The target is a DUF2442 domain-containing protein from Acidimicrobiales, and the sequence used here may be just one domain of it. Its site combines helices, strands and loops, with aromatic and acidic side chains close together.

Target sequence: MDASRPPQAVEVQARQPFKLWIRFDDGVSGIVDLAEWSTRGVFTAWSDVSFFRTAHVRPYGAIAWGQDDALELDPTSMYMDLTGKSFEDLHPKPWPDLVS

The binder is a 116-residue nanobody, numbered sequentially along its chain rather than by an antibody scheme.

Starting binder: QVQLVESGGGLVQPGGRLRLSCAASGFTFRGNNMQWYRQSPGTERELVAAIYGEPDYKDYGDSVKGRFTISRDNAKTTVYLEMNSLKPEDTATYYCSASVDWPLYWGRGTQVTVSS

Co-folded model of the target and the binder:
């Protein structure tokens, strides 16, 4: 109804190596490469292929792995990178205090 | 090292109000997306509110629209959640999160209990 919300992730699929296919509720889909993160901190868990395959979308739209959602990604940031859109492109109504 | 520290939780009666704070460090605060989530025992975390980049854009979960307000103070590197007209259903652990590039980072949470 109100079209001000950013598009939300509705489906993900793990792809090797360290790739993720994502589909959003506006029909956009694409593949992101997670390799940059795979050697950092908690994200080293992705080296376990069966864990990486647990990629799924939460009811609130975040992309998560595992049973307890210990690792999560922000789908809005991924959407902007996939499409090249800025936050303003997704929410064209500027705040009055920032733009007149 | 990203750190998020929540405070301001407590026990409050239905209809009451609380203000949560989340002090952030270890990343460039201005321009990053900040969120509040909550979780009750036996349920999944749910988004309560989000405040996005520049200019500030705010989004709210359906159950809190009109009652909760998210805001940020870039100088204090702090995000706030003003909670009004609290209901027993709002009882949960409230978590601050930050989106730094793609990863979501989490605070340890602060308990809010709404009880008559």
């Amino acid at each position: 109804m109100d079209a001000s919300r950013p598009p939300q992730a509705v489906e993900v699929q793990a792809r090797q190596p360290f790739k993720l296919w994502i589909r959003f509720d506006d029909g956009v889909s694409g593949i992101v490469d997670l390799a940059e993160w795979s050697t950092r901190g908690v994200f080293t868990a992705w080296s376990d292929v069966s864990f990486f395959r647990t990629a799924h979308v939460r009811p609130y739209g975040a992309i998560a792995w595992g049973q307890d959602d210990a690792l999560e990604l922000d789908p809005t940031s991924m959407y902007m990178d996939l499409t090249g859109k800025s936050f303003e492109d997704l929410h064209p109504k500027p705040w009055p205090d920032l733009v007149s | 090292q990203v750190q998020l520290v929540e405070s301001g939780g407590g026990l409050v009666q239905p209809g009451g109000r609380l203000r949560l704070s989340c002090a952030a460090s270890g990343f460039t605060f201005r321009g990053n997306n900040m969120q509040w989530y909550r979780q009750s025992p036996g349920t999944e975390r749910e988004l309560v509110a989000a405040i996005y980049g520049e200019p500030d854009y705010k989004d709210y979960g359906d159950s809190v629209k009109g009652r909760f307000t998210i805001s940020r103070d870039n100088a204090k590197t702090t995000v706030y959640l003003e909670m009004n007209s609290l209901k027993p259903e709002d009882t949960a652990t409230y978590y601050c999160s930050a989106s730094v590039d793609w990863p979501l980072y989490w605070g340890r949470g602060t308990q809010v209990t709404v009880s008559s």

At the start, the binder's CDR3 loop lies against the target's Trp37, Phe43, Glu72 to Asp74 and the helix bearing Asp81. CDR2 reaches the target's Phe87 and His91, and the framework rests on its Tyr60. All structures and outcomes here are computed predictions, not laboratory measurements. Every edit is in the binder, and each mutant is built on and compared with the baseline, the best design so far.

## Mutant 1: position 33

The edit p.Asn33Ser shortens a CDR1 residue that hydrogen-bonds to the target's Asp74. The modelled interface deteriorates sharply, and no reliable pose emerges. Serine may be too short to keep a bond that this starting design depends on.

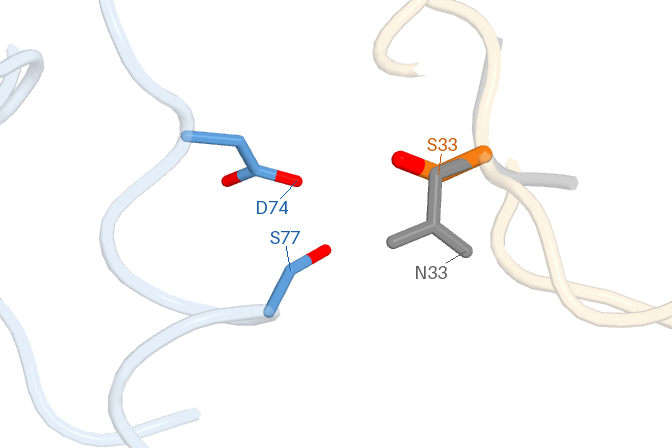
The edit p.Asn33Ser laid onto the baseline pose near Asp74 and Ser77, with the old side chain gray, the new one orange and target residues blue. In every panel, a dashed line is a polar contact in that particular model; the text goes by what most predictions agree on, which may be fewer bonds.

## Mutant 2: positions 59 and 99

In p.Asp59Tyr + p.Ser99Asp, the original Asp59 grazes the target's Arg5 and Pro6, while Ser99 packs against and hydrogen-bonds to its Asp74. The pair is predicted to destabilize the complex greatly, leaving no convincing pose. An aspartate facing Asp74 could be repelled, but neither edit is tested alone.

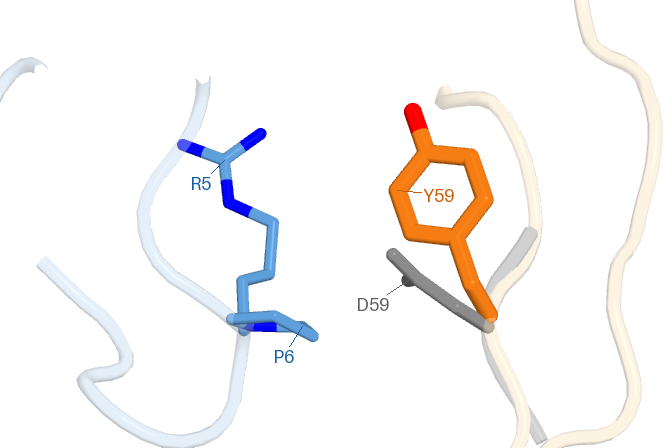
The edit p.Asp59Tyr laid onto the baseline pose near the target's Arg5 and Pro6.

## Mutant 3: position 104

Leu104, replaced in p.Leu104Phe, makes a backbone-to-backbone hydrogen bond with the target's Glu72 and packs along Glu72, Leu73 and Asp74. The mutant is far less likely to bind, by the model, which cannot place it with confidence. A rigid ring may not fit where the backbones approach so closely.

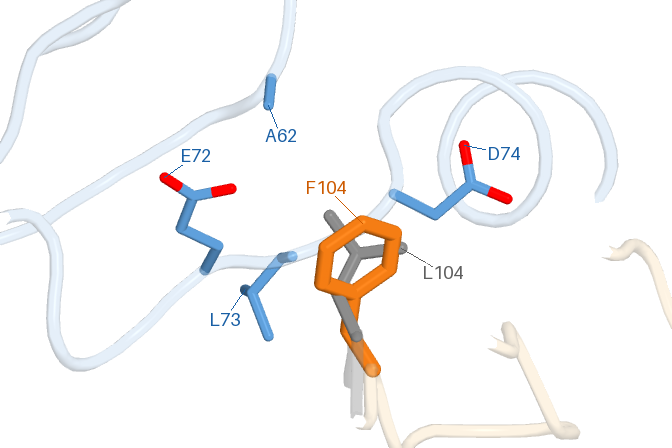
The edit p.Leu104Phe laid onto the baseline pose beside the target's Ala62 and Glu72 to Asp74.

## Mutant 4: position 103

The edit p.Pro103Val replaces a proline lying against the target's Trp37, Phe43 and Leu73. The modelled interface improves, and this becomes the baseline.

Val103 packs against the target's Phe43 and Leu71, and the pose shifts. The binder's Asp59 now touches the target's Ser4 and Pro6 and hydrogen-bonds to His91, while binder residues 101 and 102 lose hydrogen bonds to Ser77 and Asp81, respectively. Valine probably frees the backbone while remaining compact and hydrophobic.

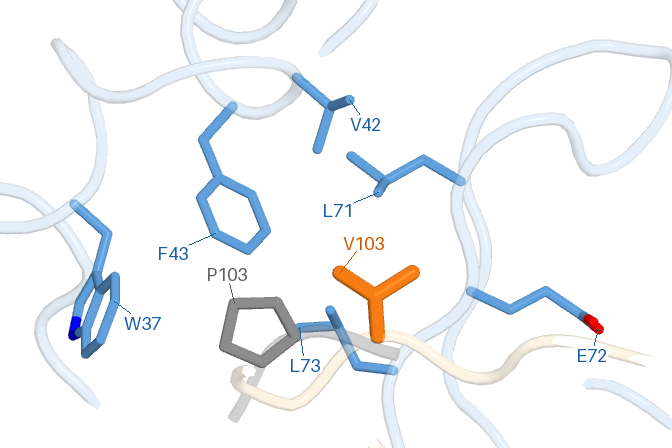
The edit p.Pro103Val among the target's Trp37, Phe43, Leu71 and Leu73.

## Mutant 5: positions 58 and 104

In p.Lys58Ile + p.Leu104Phe, Lys58 only brushes the target's His91, while Leu104 still lies along its Glu72 to Asp74. The result is far inferior by the score, with no dependable pose. Phe104 is the likelier cause, given its effect alone in mutant 3.

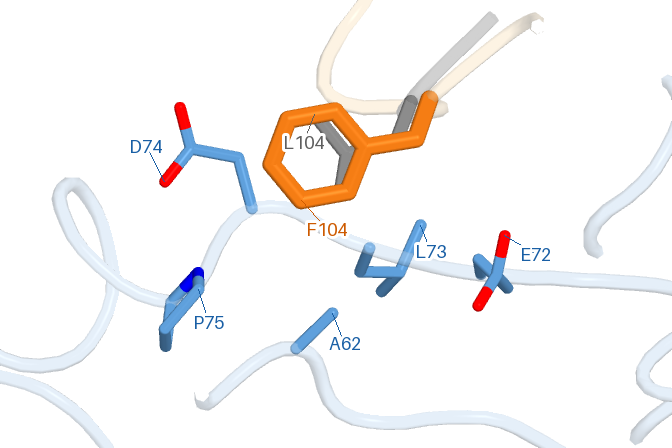
The edit p.Leu104Phe beside the target's Ala62 and Glu72 to Pro75.

## Mutant 6: position 101

Asp101 makes only glancing contact with the target's Phe43, and p.Asp101Trp puts a large aromatic in its place. This is predicted to destabilize the complex. Trp101 does pack against the target's Trp37, so the contacts do not explain the loss.

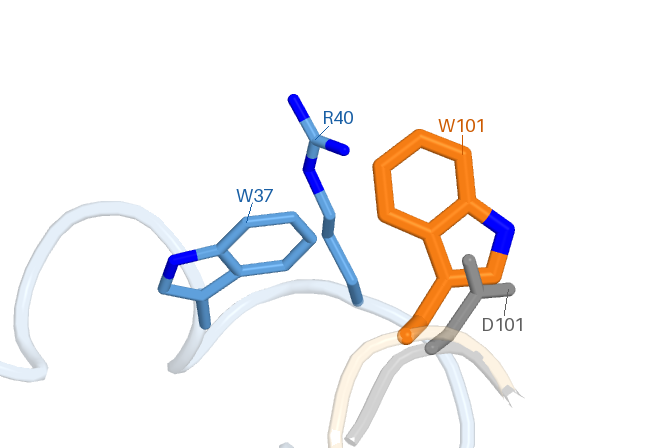
The edit p.Asp101Trp near the target's Trp37 and Arg40.

## Mutant 7: positions 52 and 101

The combination p.Tyr52Thr + p.Asp101Trp replaces a tyrosine resting on the target's Phe87 and His91, along with the aspartate grazing its Phe43. By the model, binding becomes much less likely, and no trustworthy pose is found. Trp101 alone costs less, so the short threonine probably adds to the damage by giving up the tyrosine's packing.

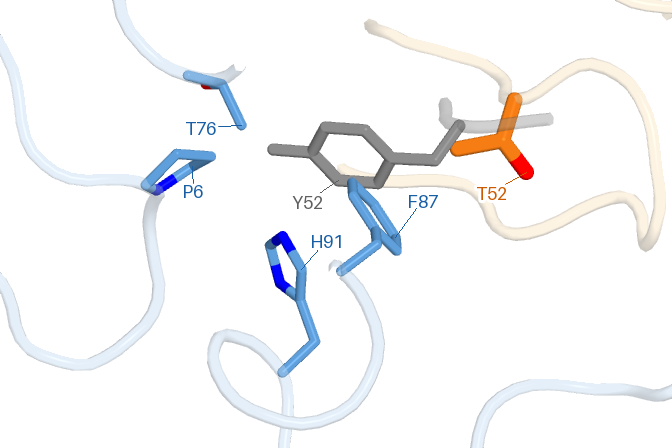
The edit p.Tyr52Thr near the target's Thr76, Phe87 and His91.

## Mutant 8: positions 99 and 102

Two CDR3 residues change in p.Ser99Thr + p.Trp102Arg. Ser99 hydrogen-bonds to the target's Asp74, while Trp102 packs against its Leu34, Trp37, Ser77, Met78 and Asp81 and shares a backbone hydrogen bond with Asp74. The pair is predicted to stabilize the complex, and both edits enter the baseline.

Thr99 keeps serine's contacts. Arg102 retains the backbone bond and the packing on Trp37, Ser77 and Met78, and adds a salt bridge to Asp81. Its long stem and charged tip plausibly suit a hydrophobic patch with an acidic rim, although this mutant cannot divide the credit.

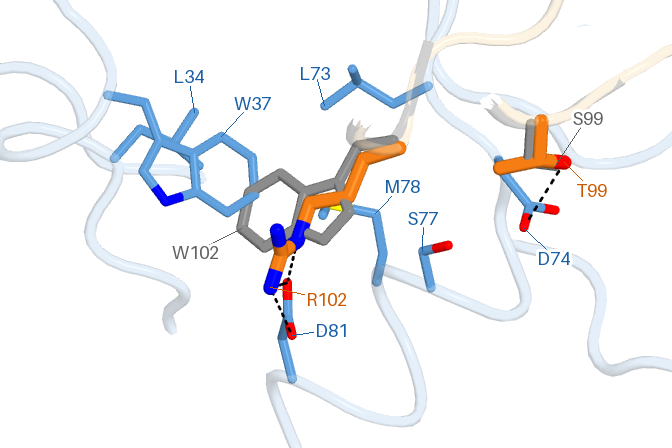
The edits p.Ser99Thr + p.Trp102Arg with the target's Trp37, Asp74, Met78 and Asp81.

## Mutant 9: position 33

The edit p.Asn33Ser returns in a setting where Asn33 packs against the target's Phe87 instead of bonding to Asp74. The mutant is superior by the score and is carried forward.

Ser33 hardly reaches Phe87, and the binder's Thr99 loses its hydrogen bond to Asp74, so the contacts offer no clear reason for the gain. The contrast with mutant 1 suggests that asparagine became dispensable once it no longer held Asp74: an edit's effect depends on its background.

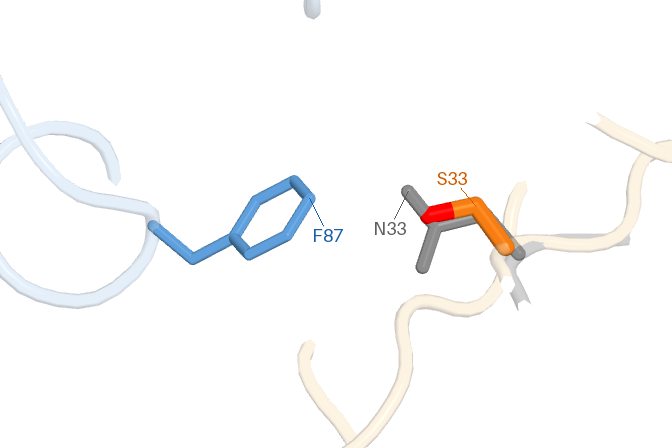
The edit p.Asn33Ser next to the target's Phe87.

## Mutant 10: position 103

With p.Val103Leu, the side chain against the target's Phe43 and Leu71 grows by one carbon. The modelled interface deteriorates. Leucine touches the same partners, so the cause may be a poorer fit of its longer shape.

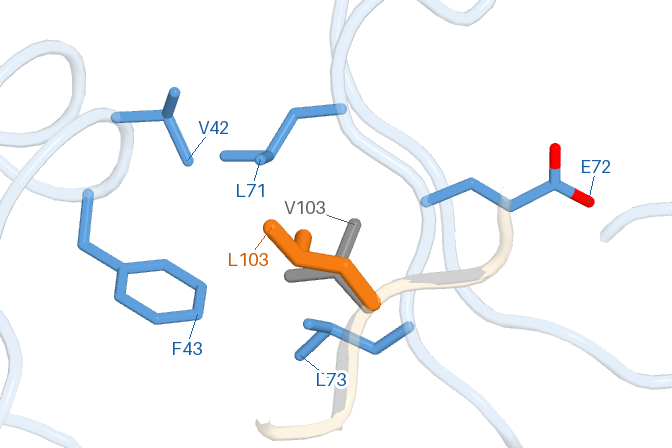
The edit p.Val103Leu beside the target's Val42, Phe43 and Leu71.

## Mutant 11: position 103

The edit p.Val103Trp offers the target's Phe43 and Leu71 a much larger partner than valine. This mutant is less likely to bind, by the model.

Trp103 also reaches the target's Trp37, Trp46, Trp65, Glu72 and Leu73, but the pose shifts. The binder's Tyr57 gains the target's Pro94, while its Leu47 and Asp59 leave Pro6 and its Leu104 leaves Leu73. Extra local packing seems to come at the expense of the wider fit.

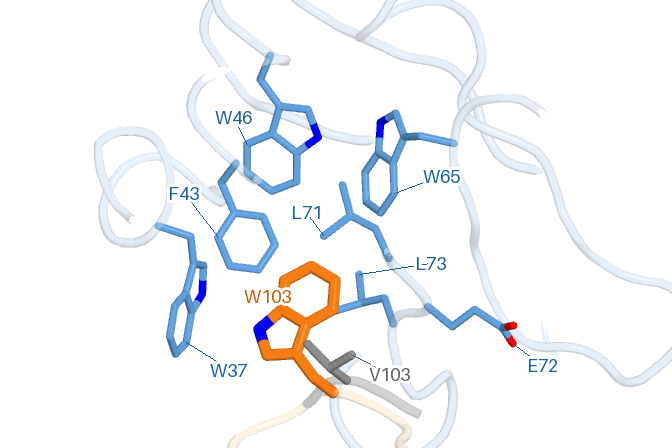
The edit p.Val103Trp among the target's Trp37, Phe43, Trp46, Trp65 and Leu71.

## Mutant 12: position 104

In p.Leu104His, a polar ring replaces the leucine lying along the target's Glu72 to Asp74. A large destabilization is predicted, and the binder finds no well-defined pose. Together with phenylalanine, this suggests that the spot prefers an aliphatic side chain to a flat ring.

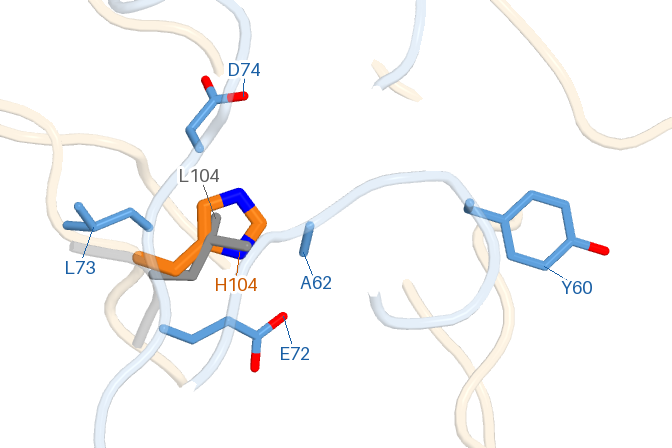
The edit p.Leu104His near the target's Tyr60, Ala62 and Glu72 to Asp74.

## Mutant 13: position 102

Arg102 packs on the target's Trp37, Ser77 and Met78 and pairs with Asp81; p.Arg102Lys swaps it for another long cation. The score is essentially unchanged, and arginine stays. Lysine loses the Ser77 contact but keeps the salt bridge and the backbone bond to Asp74, suggesting that charge and reach matter more than the exact tip.

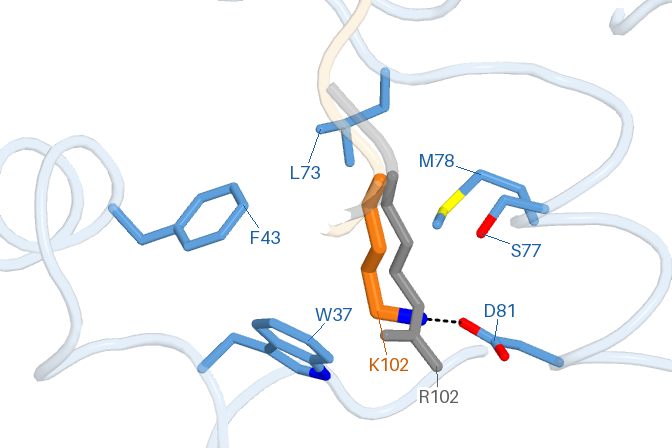
The edit p.Arg102Lys with the target's Trp37, Ser77, Met78 and Asp81.

## Mutant 14: positions 99 and 102

In p.Thr99Ala + p.Arg102Trp, the outgoing threonine touches the target's Asp74, and the arginine forms the salt bridge to its Asp81. The modelled interface deteriorates severely. Ala99 still touches Asp74 and Trp102 regains the target's Leu34, but the salt bridge is gone. Losing the charge and losing the hydroxyl at 99 may both contribute.

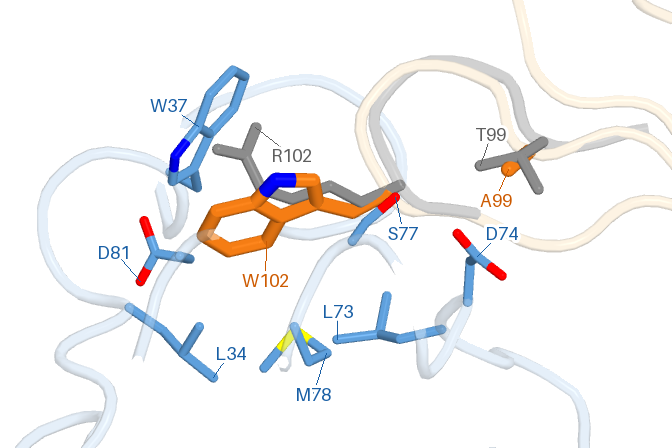
The edits p.Thr99Ala + p.Arg102Trp with the target's Leu34, Trp37, Asp74 and Asp81.

## Mutant 15: position 102

The single edit p.Arg102Phe puts a neutral ring where arginine meets the target's Trp37, Ser77, Met78 and Asp81. It is inferior by the score. Phenylalanine keeps the packing and the backbone bond, and the binder's Thr99 regains its hydrogen bond to Asp74, but the salt bridge disappears. This is the cleanest evidence that positive charge helps here.

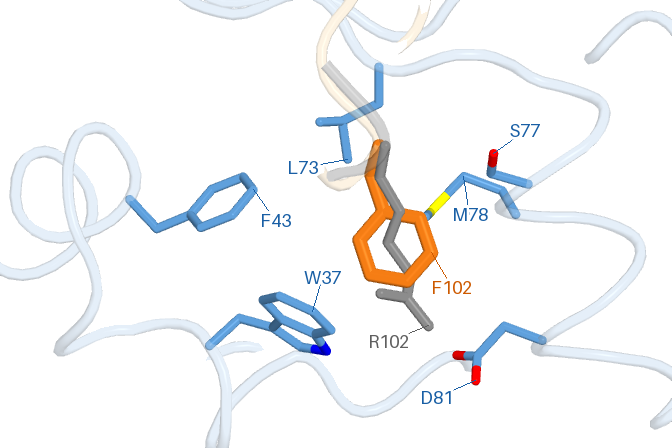
The edit p.Arg102Phe with the target's Trp37, Met78 and Asp81.

## Mutant 16: position 52

The edit p.Tyr52Arg replaces the CDR2 tyrosine resting on the target's Phe87 and His91. The model rates this mutant more likely to bind, and it becomes the baseline.

Arg52 keeps Phe87, gives up His91, and both packs against and hydrogen-bonds to the target's Thr76. The binder's Thr99 again bonds to Asp74. Arginine probably supplies the reach that threonine lacks, together with a well-placed hydrogen-bond donor.

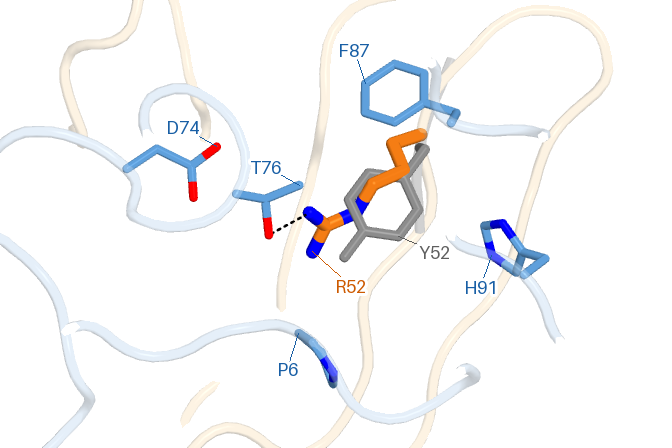
The edit p.Tyr52Arg near the target's Asp74, Thr76, Phe87 and His91.

## Mutant 17: position 31

Gly31 in CDR1 just skims the target's Phe87, and p.Gly31Ile gives it a hydrophobic side chain. Predicted stability is about the same, so glycine stays. Ile31 makes no lasting contact with the target, which probably explains the indifference.

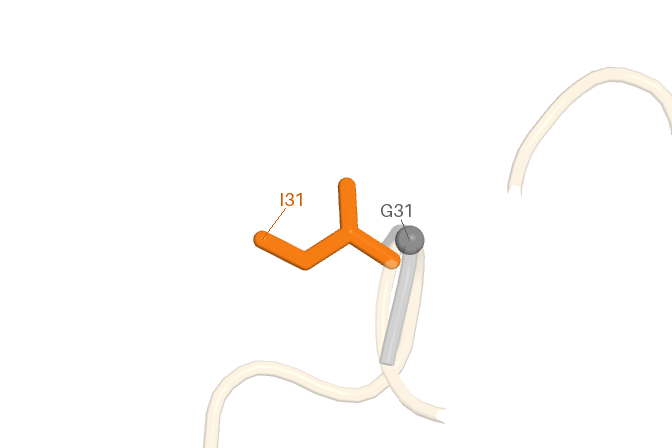
The edit p.Gly31Ile, with no target residue close enough to draw.

## Mutant 18: positions 55 and 58

In p.Pro55Asp + p.Lys58Arg, the proline has no consistent target contact and the lysine lightly touches the target's His91. The pair is predicted to destabilize the complex greatly and is not kept.

Asp55 sits near the like charge of the target's Glu88, Arg58 finds no stable partner, and the binder's Arg52 loses its hold on Thr76. Repulsion or a reshaped CDR2 could be responsible, but the edits are not separated.

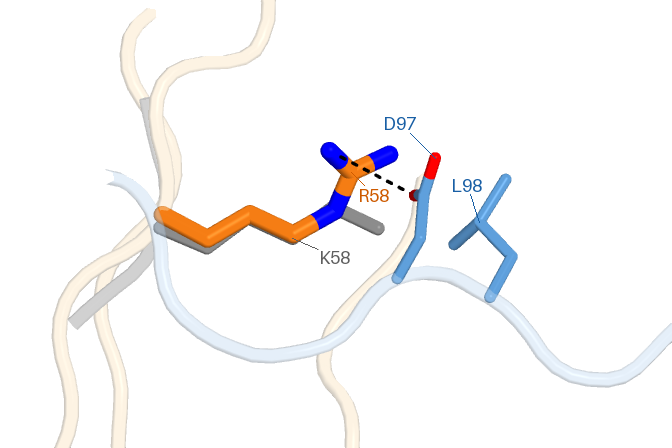
The edit p.Lys58Arg near the target's Asp97 and Leu98.

## What the target asks of a binder

The best design is mutant 16, carrying p.Asn33Ser + p.Tyr52Arg + p.Ser99Thr + p.Trp102Arg + p.Pro103Val. It is far superior to the start by the score, and its interface is confidently predicted.

Final binder: QVQLVESGGGLVQPGGRLRLSCAASGFTFRGNSMQWYRQSPGTERELVAAIRGEPDYKDYGDSVKGRFTISRDNAKTTVYLEMNSLKPEDTATYYCSATVDRVLYWGRGTQVTVSS

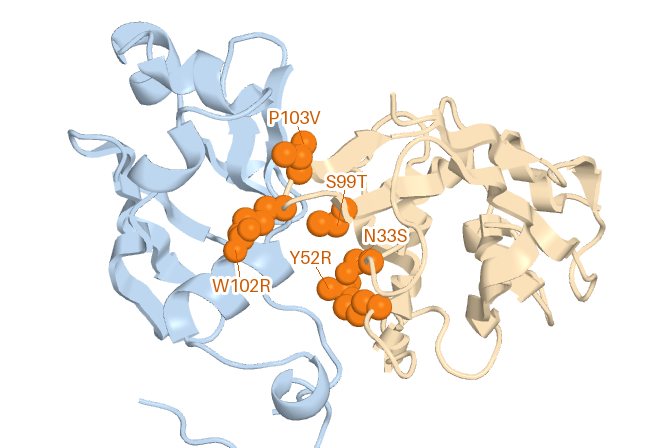
The whole final complex, with the target pale blue, the binder pale orange and side chains that differ from the start as orange spheres.

The predictions favor an interface centred on CDR3. Binder position 102 suits a long cation, arginine or lysine, that lies on the target's Trp37 and reaches Asp81. Position 103 suits compact valine against Phe43 and Leu71, and 104 suits leucine, its backbone bonded to Glu72. A small hydroxyl side chain at 99 complements the target's Asp74, though that position is never varied alone.

Outside CDR3, the predictions favor arginine at 52, spanning the target's Thr76 and Phe87, and serine at 33 once asparagine no longer holds Asp74. The binder's Tyr57 and Asp59 support these at the target's His91, as do its Tyr37, Arg45 and Trp106 at Tyr60.

They disfavor rings at 104, anything larger than valine tried at 103, tryptophan at 101 and neutral aromatics at 102. On weaker evidence from paired edits, they also disfavor a short side chain at 52 and acidic residues facing the target's Asp74 or Glu88.